The target was a single-stranded DNA-binding protein from Mycoplasmatota.

Target sequence: MLNQVTLIGRLTHDPFVKTTEDGKKVSDIQIAVQRAFKNMDGLYETDFVSCSLWQGSAEIIENYCKKGSMVAIRGRLQTKRVELASNKTISVIELVGERVIHLSSTFKNAPSCPEEDA

Starting nanobody, numbered sequentially along the chain: QVQLVESGGGLVQPGGSLRLSCAASGFDIEKYHMYWVRQAPGKGPEWLSHMYAFVDDTKYTDSVKGRFTISRDNAKNTLYLQMNSLKPDDTAVYYCVAYDFMHGGRLYWGQGTQVTVSS

Predicted complex (target, then binder):
Amino acid sequence: MLNQVTLIGRLTHDPFVKTTEDGKKVSDIQIAVQRAFKNMDGLYETDFVSCSLWQGSAEIIENYCKKGSMVAIRGRLQTKRVELASNKTISVIELVGERVIHLSSTFKNAPSCPEEDA
Amino acid sequence: QVQLVESGGGLVQPGGSLRLSCAASGFDIEKYHMYWVRQAPGKGPEWLSHMYAFVDDTKYTDSVKGRFTISRDNAKNTLYLQMNSLKPDDTAVYYCVAYDFMHGGRLYWGQGTQVTVSS
């Protein structure tokens, strides 16, 4: 009965919002999440996590975020069936974001994207 | 229209090398998860290697790790597979596959290129 994931990471790309055939807004994003521990080579690995944002959350990501923006996501995991080319399907896990908070609004450039001011 | 066209296959002796290319059109390969998949006669498909969309991180299955290298050139919209230390067991049709995670999880397959490793 409990299904919750919380993560903080950075967008790997500028977000894109599309409209589904039934009129809902969605943005499928990829978030880079660095592991808090080193691997055997002494390096911090990064996980690239896909997340689907819907309706108001999709609008927030489009309006306030770009590649490199830090975001906090609270969401749920769900299973999704994906068809392989051999007419077989597999079950994969996807993250559906239920709440998104961008964490870098104070450093977001103005609408004109000005170059550095002196 | 999404298209993937593989090339660079052929006949090579054991221990040899080949470089496969996958030219993409109709989309930017940087925005897709890109895979190399092979299928030997009478066997199921084997997913060998991939690169995530937007980032240069790569993954390999154990059977090819250390011998094969996946790469992409976004300016040429082309995915590569450098295959070294080839073995007869590497004989297969090699496919380039693109996964569009942003538009409903659709897979796109190339036509395949034959690689034959024999004496």

All structures and binding outcomes here were predicted by computer, and none was measured in an assay.

The first candidate combined V55Y in CDR2 with H103E in CDR3. The binder's Val55 had packed against the target's Thr12 and Phe48, while His103 only grazed the target's Lys18 and Asp28. The variant was expected to bind far less tightly than the starting design, which remained the working design. No reliable binding pose emerged. Tyrosine may have been too large for the valine's space, or glutamate may have been repelled by the target's Asp28.

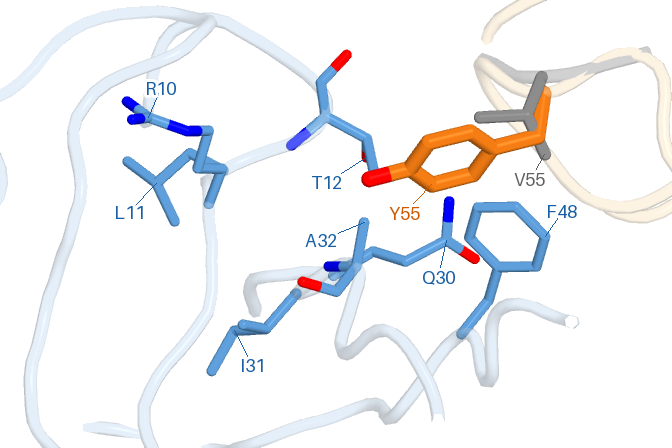
V55Y laid onto the earlier design's pose near the target's Thr12, Gln30 and Phe48, with the old side chain gray, the new one orange and target residues blue. These views use one predicted model apiece and draw its polar contacts as dashes; only those that persist from model to model count as bonds in the text.

The next candidate paired Y52F in CDR2 with M102F in CDR3. Tyr52 had rested on the target's Phe48, and Met102 had lain against the target's Phe16 and Asp28, with a backbone hydrogen bond to Lys18. The prediction was a severe impairment, and both mutations were dropped. The complex could not be modelled with confidence. A rigid ring might have fitted poorly in place of flexible methionine, though the pair could not separate that from the loss of the tyrosine hydroxyl.

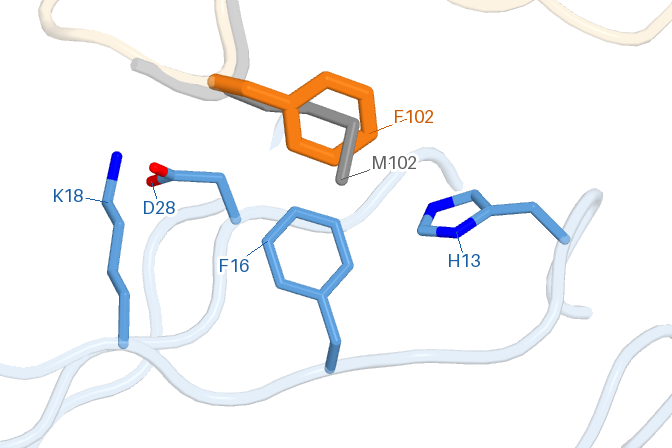
M102F beside the target's His13, Phe16, Lys18 and Asp28.

Y52F was then tried with D57F, also in CDR2, where Asp57 had shared the target's Phe48 with Tyr52. Predicted binding after these mutations was better than that of the working design, and both were carried forward. Both new rings packed on Phe48. The binder's His33 gained a hydrogen bond to the target's Gln30, and Met102 traded its contact with the target's Asp28 for one with His13. Less polar neighbors plausibly suited the hydrophobic Phe48, although neither mutation could take sole credit. The result also cast suspicion on M102F in the previous candidate.

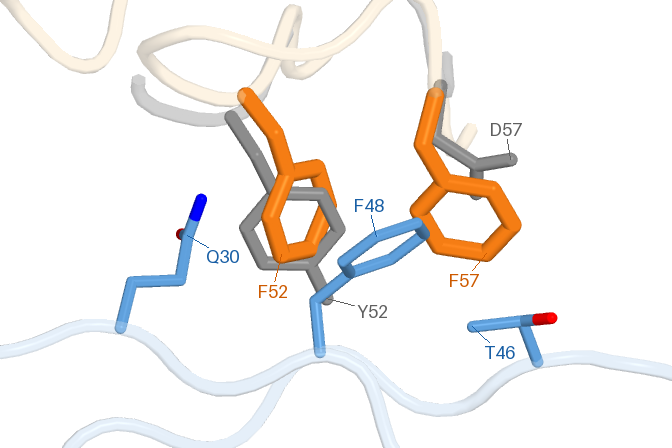
Y52F and D57F with the target's Gln30, Thr46 and Phe48.

The fourth candidate carried F54L in CDR2 and L107I in CDR3. Phe54 had covered Thr12 and His13 in a target loop, and Leu107 had touched Leu84 on a target strand. Taken together, the mutations appeared in the model to disfavor binding strongly, and neither was kept. No dependable pose was found. Both preserved hydrophobic character, so shape was the likelier problem: leucine lacks a flat aromatic face, and isoleucine branches closer to the backbone than leucine does.

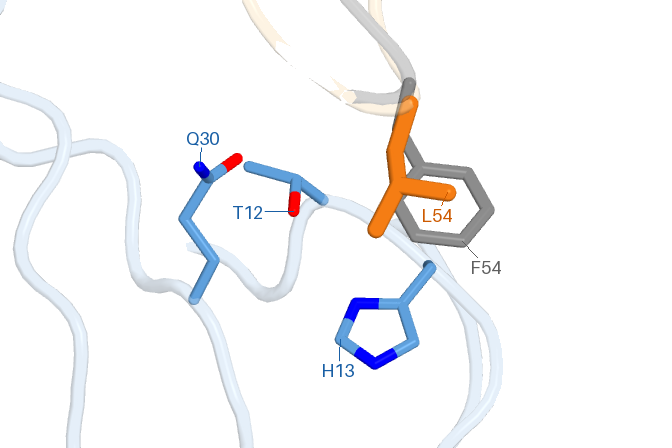
F54L beside the target's Thr12, His13 and Gln30.

F52Y, F54Y and L107R came next, altering the binder residues that packed on the target's Phe48, its Thr12 and His13, and its Leu84, respectively. The computed effect on target engagement was a large reduction, so the working design stood. The variant could not be placed confidently. Tyr52 had been compatible with a pose in the starting design, which made the new hydroxyl at position 54 and the charge beside the target's Leu84 the more likely causes.

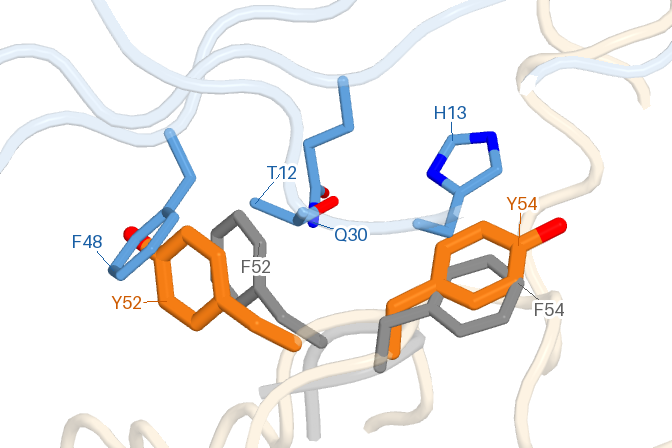
F54Y and F52Y with the target's Thr12, His13, Gln30 and Phe48.

The single mutation H33S changed the CDR1 histidine that hydrogen-bonded to the target's Gln30. This variant was predicted to bind much more weakly than the working design and was discarded. It had no credible pose. Serine was probably too short to reach Gln30, but the starting design had managed without that bond, so the histidine may also have filled space or supported the neighboring loops.

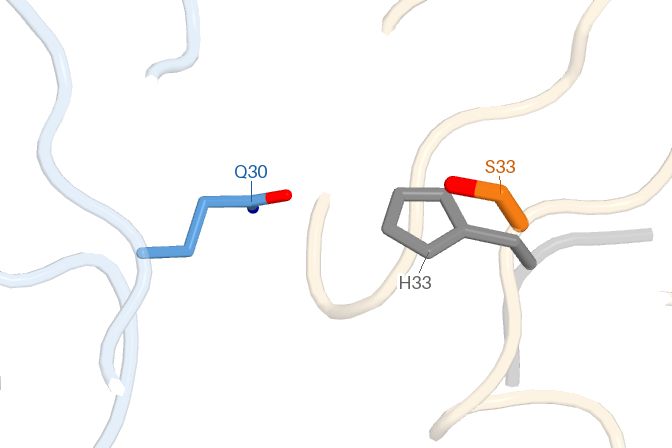
H33S near the target's Gln30.

L107F returned to the CDR3 leucine that touched the target's Leu84. The model indicated a probable improvement, and the candidate became the working design. Phe107 spread across the target's Val82, Leu84 and Ile90. The binder's framework joined in, with Trp47 packing on Leu84 and Trp109 hydrogen-bonding to that residue's backbone. Elsewhere, the binder's Phe101, Met102 and His103 lost contacts with the target's Ile29, His13 and Phe16, respectively. The larger ring seemed to cover a hydrophobic patch that leucine had only partly reached, enough to outweigh those losses.

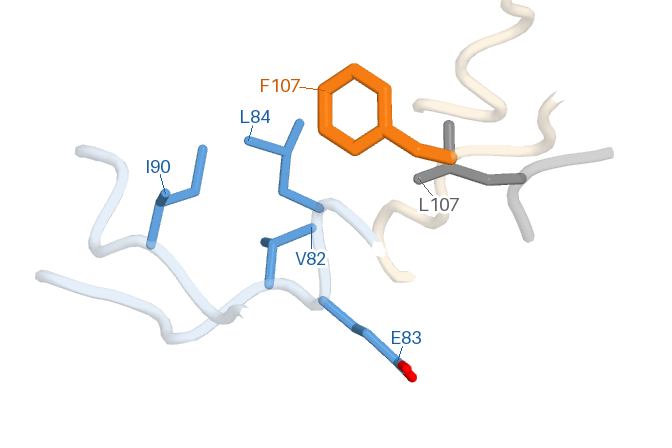
L107F with the target's Val82, Glu83, Leu84 and Ile90.

Another candidate combined F54L and F57L, replacing the CDR2 rings that lay on the target's Thr12 and His13 and on its Phe48. Binding was predicted to be far worse than that of the working design, and the pair was rejected. The model offered no trustworthy pose. F54L had now featured in two such losses, which suggested, without isolating it, that leucine could not stand in for the ring there.

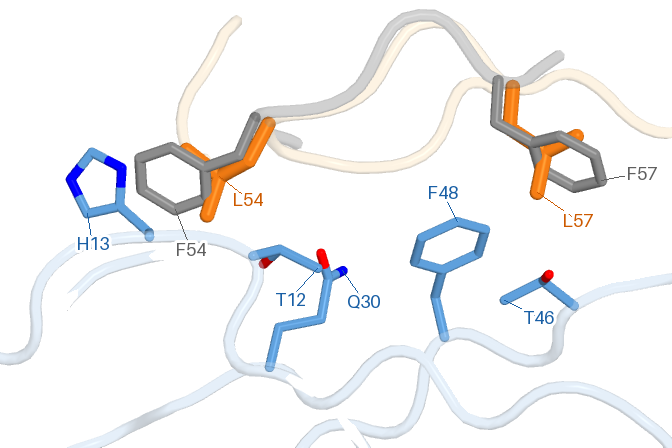
F54L and F57L with the target's Thr12, His13, Gln30, Thr46 and Phe48.

A53D and F54V changed adjacent CDR2 residues. Ala53 had hydrogen-bonded through its backbone to the target's Gln30, next to Phe54 on Thr12 and His13. Together they appeared to weaken predicted binding greatly and were set aside. No convincing complex formed. Aspartate may have crowded a charge into a close approach, while valine would have covered much less of the target loop.

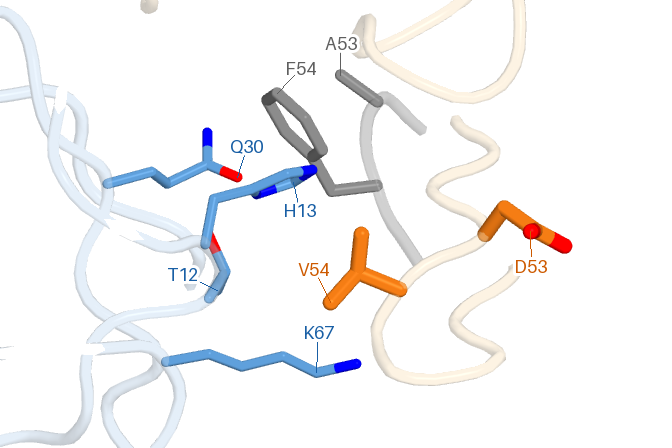
F54V and A53D with the target's Thr12, His13, Gln30 and Lys67.

The tenth candidate joined A53V with Y99F and G105Q in CDR3. Ala53 supplied the backbone bond to the target's Gln30, whereas Tyr99 and Gly105 merely brushed the target's Val82. Modelled engagement fell sharply, leaving the working design unchanged. Without a reliable pose, the cause stayed uncertain. Position 53 may have had little room for anything beyond alanine, or CDR3 may have needed the glycine's flexibility or the tyrosine's hydroxyl to hold its shape.

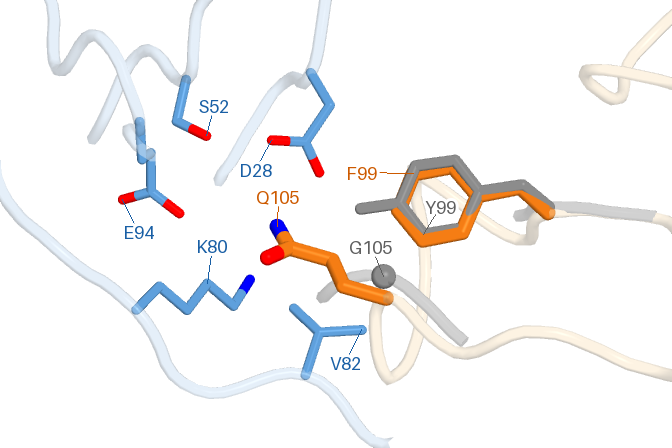
G105Q and Y99F laid onto the earlier design's pose near the target's Asp28, Lys80 and Val82.

M102Q altered the CDR3 methionine, which at this stage packed on the target's Phe16 and Asp28. The variant was expected to bind about as well as the working design and was not adopted. Gln102 kept the contact with Asp28 but not the one with Phe16. Glutamine is similar to methionine in length and flexibility, and its polarity may have suited the acidic neighbor enough to offset the lost packing.

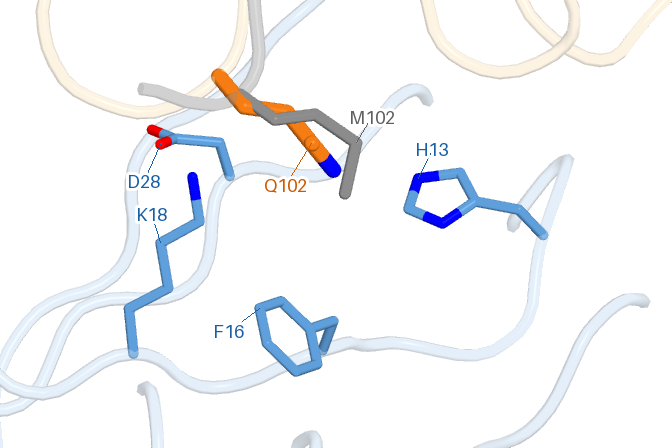
M102Q beside the target's His13, Phe16, Lys18 and Asp28.

D28T changed the binder's own Asp28, a CDR1 residue with no persistent target contact. The prediction was a probable wash, and the aspartate stayed. Threonine made no lasting contact either, consistent with a position outside the interface.

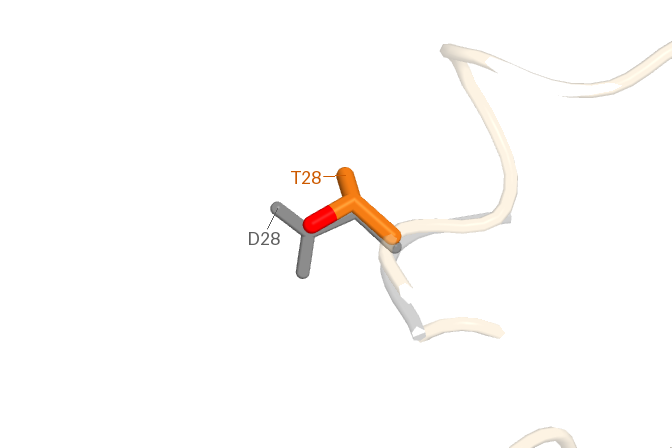
D28T on the binder, with no target residue close enough to be drawn.

F54N, F57K and G104Q were then introduced together. The two CDR2 phenylalanines had packed on the target's Thr12, His13 and Phe48, while Gly104 in CDR3 skimmed the target's Lys80 and Val82. Computed binding was much worse than that of the working design, and none was retained. The pose could not be established. Losing Phe54 was again a plausible cause, though a positive charge beside Phe48 or a stiffer CDR3 could have contributed.

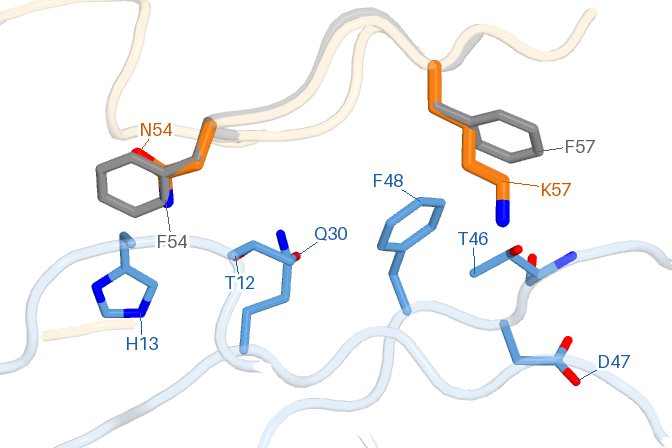
F54N and F57K laid onto the earlier design's pose near the target's Thr12, His13, Gln30 and Phe48.

F57Q changed only the CDR2 ring at position 57, on the target's Phe48. Taken on its own, it appeared neutral for predicted binding, and Phe57 was kept. Gln57 still packed on Phe48, so an aromatic ring seemed unnecessary here. The earlier gain from Y52F and D57F might therefore have owed more to removing aspartate's charge or tyrosine's hydroxyl. This tolerance also pointed further toward position 54 in the candidates that had changed both 54 and 57.

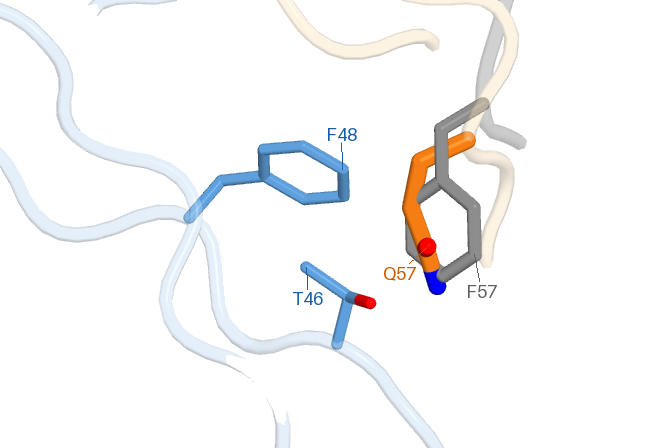
F57Q with the target's Thr46 and Phe48.

The next candidate combined D56N and T58A in CDR2 with M102Q. Neither Asp56 nor Thr58 had touched the target consistently, while Met102 lay on the target's Phe16 and Asp28. Predicted engagement improved, and all three mutations entered the working design. Asn56 and Ala58 still made no steady contact, Gln102 packed on the target's Asp28, and the binder's His33 lost its bond to Gln30. These contacts did not explain the gain. Since M102Q alone had been neutral, the CDR2 mutations or the combination presumably mattered, perhaps through loop shape or the removal of a negative charge.

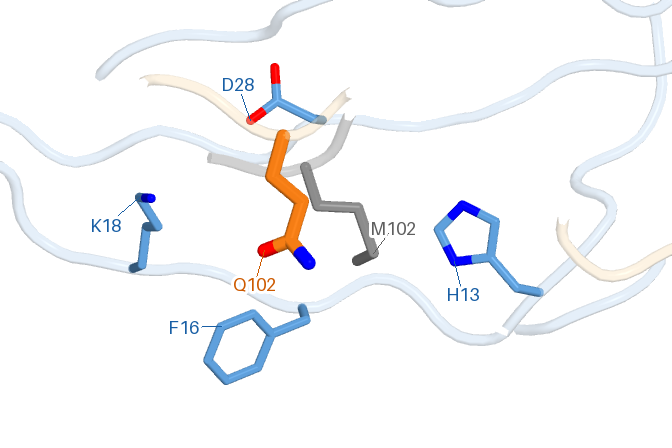
M102Q with the target's His13, Phe16, Lys18 and Asp28.

Q102F and H103F changed neighboring CDR3 residues. Gln102 had packed on the target's Asp28. His103 by now made backbone hydrogen bonds to the target's Lys18 and Asp28 and packed on its Val26 and Trp54. The variant was predicted to bind less tightly than the working design and was not kept. Phe102 touched the target's Phe16 and Asp28, and the bond between His33 and Gln30 returned. Phe103 packed on Lys18 and kept the backbone bond to Asp28, but lost the bond to Lys18 and the contacts with Val26 and Trp54. Those losses probably outweighed the gains, although Phe102 had now appeared in two weaker candidates and could have shared the blame.

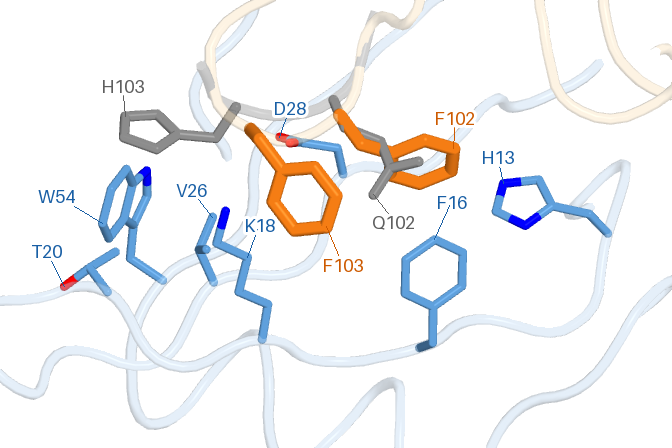
H103F and Q102F with the target's Phe16, Lys18, Val26, Asp28 and Trp54.

The best design overall carried Y52F, D56N, D57F, T58A, M102Q and L107F. It was predicted to bind far better than the starting nanobody, with a confidently modelled interface.

Final sequence: QVQLVESGGGLVQPGGSLRLSCAASGFDIEKYHMYWVRQAPGKGPEWLSHMFAFVNFAKYTDSVKGRFTISRDNAKNTLYLQMNSLKPDDTAVYYCVAYDFQHGGRFYWGQGTQVTVSS

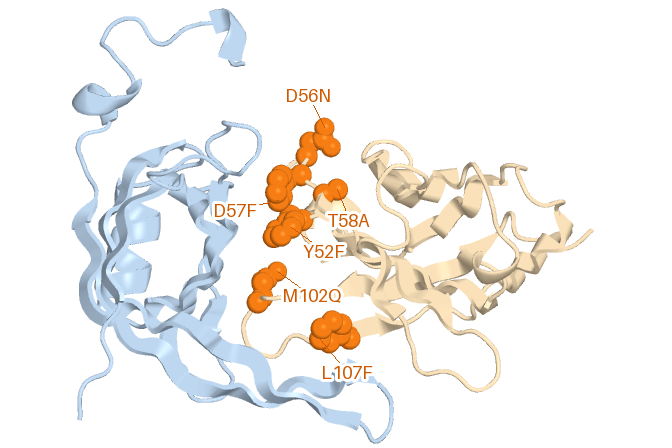
The whole final complex, with the target pale blue, the binder pale orange and the side chains that differ from the start as orange spheres.

For this target, the predictions favored hydrophobic cover at both ends of the interface. In CDR3, Phe107 lay across the target's Val82, Leu84 and Ile90 and made a backbone-to-backbone hydrogen bond with Glu83, supported by the binder's Tyr99, Trp47 and Trp109. In CDR2, Phe52, Val55 and an uncharged residue at 57, either phenylalanine or glutamine, surrounded the target's Phe48. Phe54 covered the target's Thr12 and His13, and a small Ala53 bonded through its backbone to Gln30. Near the target's Asp28, the predictions favored keeping Phe101, a flexible glutamine or methionine at 102, and His103 with its backbone bonds and its packing on the target's Val26 and Trp54.

The clearest change to avoid was shrinking the binder's His33 to serine, even though its hydrogen bond proved dispensable. The predictions also disfavored every candidate that replaced Phe54, enlarged Ala53 or Val55, put phenylalanine at 102, changed His103, placed a charge at 107, or replaced Gly104 or Gly105. Those mutations always came with others, so each remained a suspected liability rather than an isolated cause.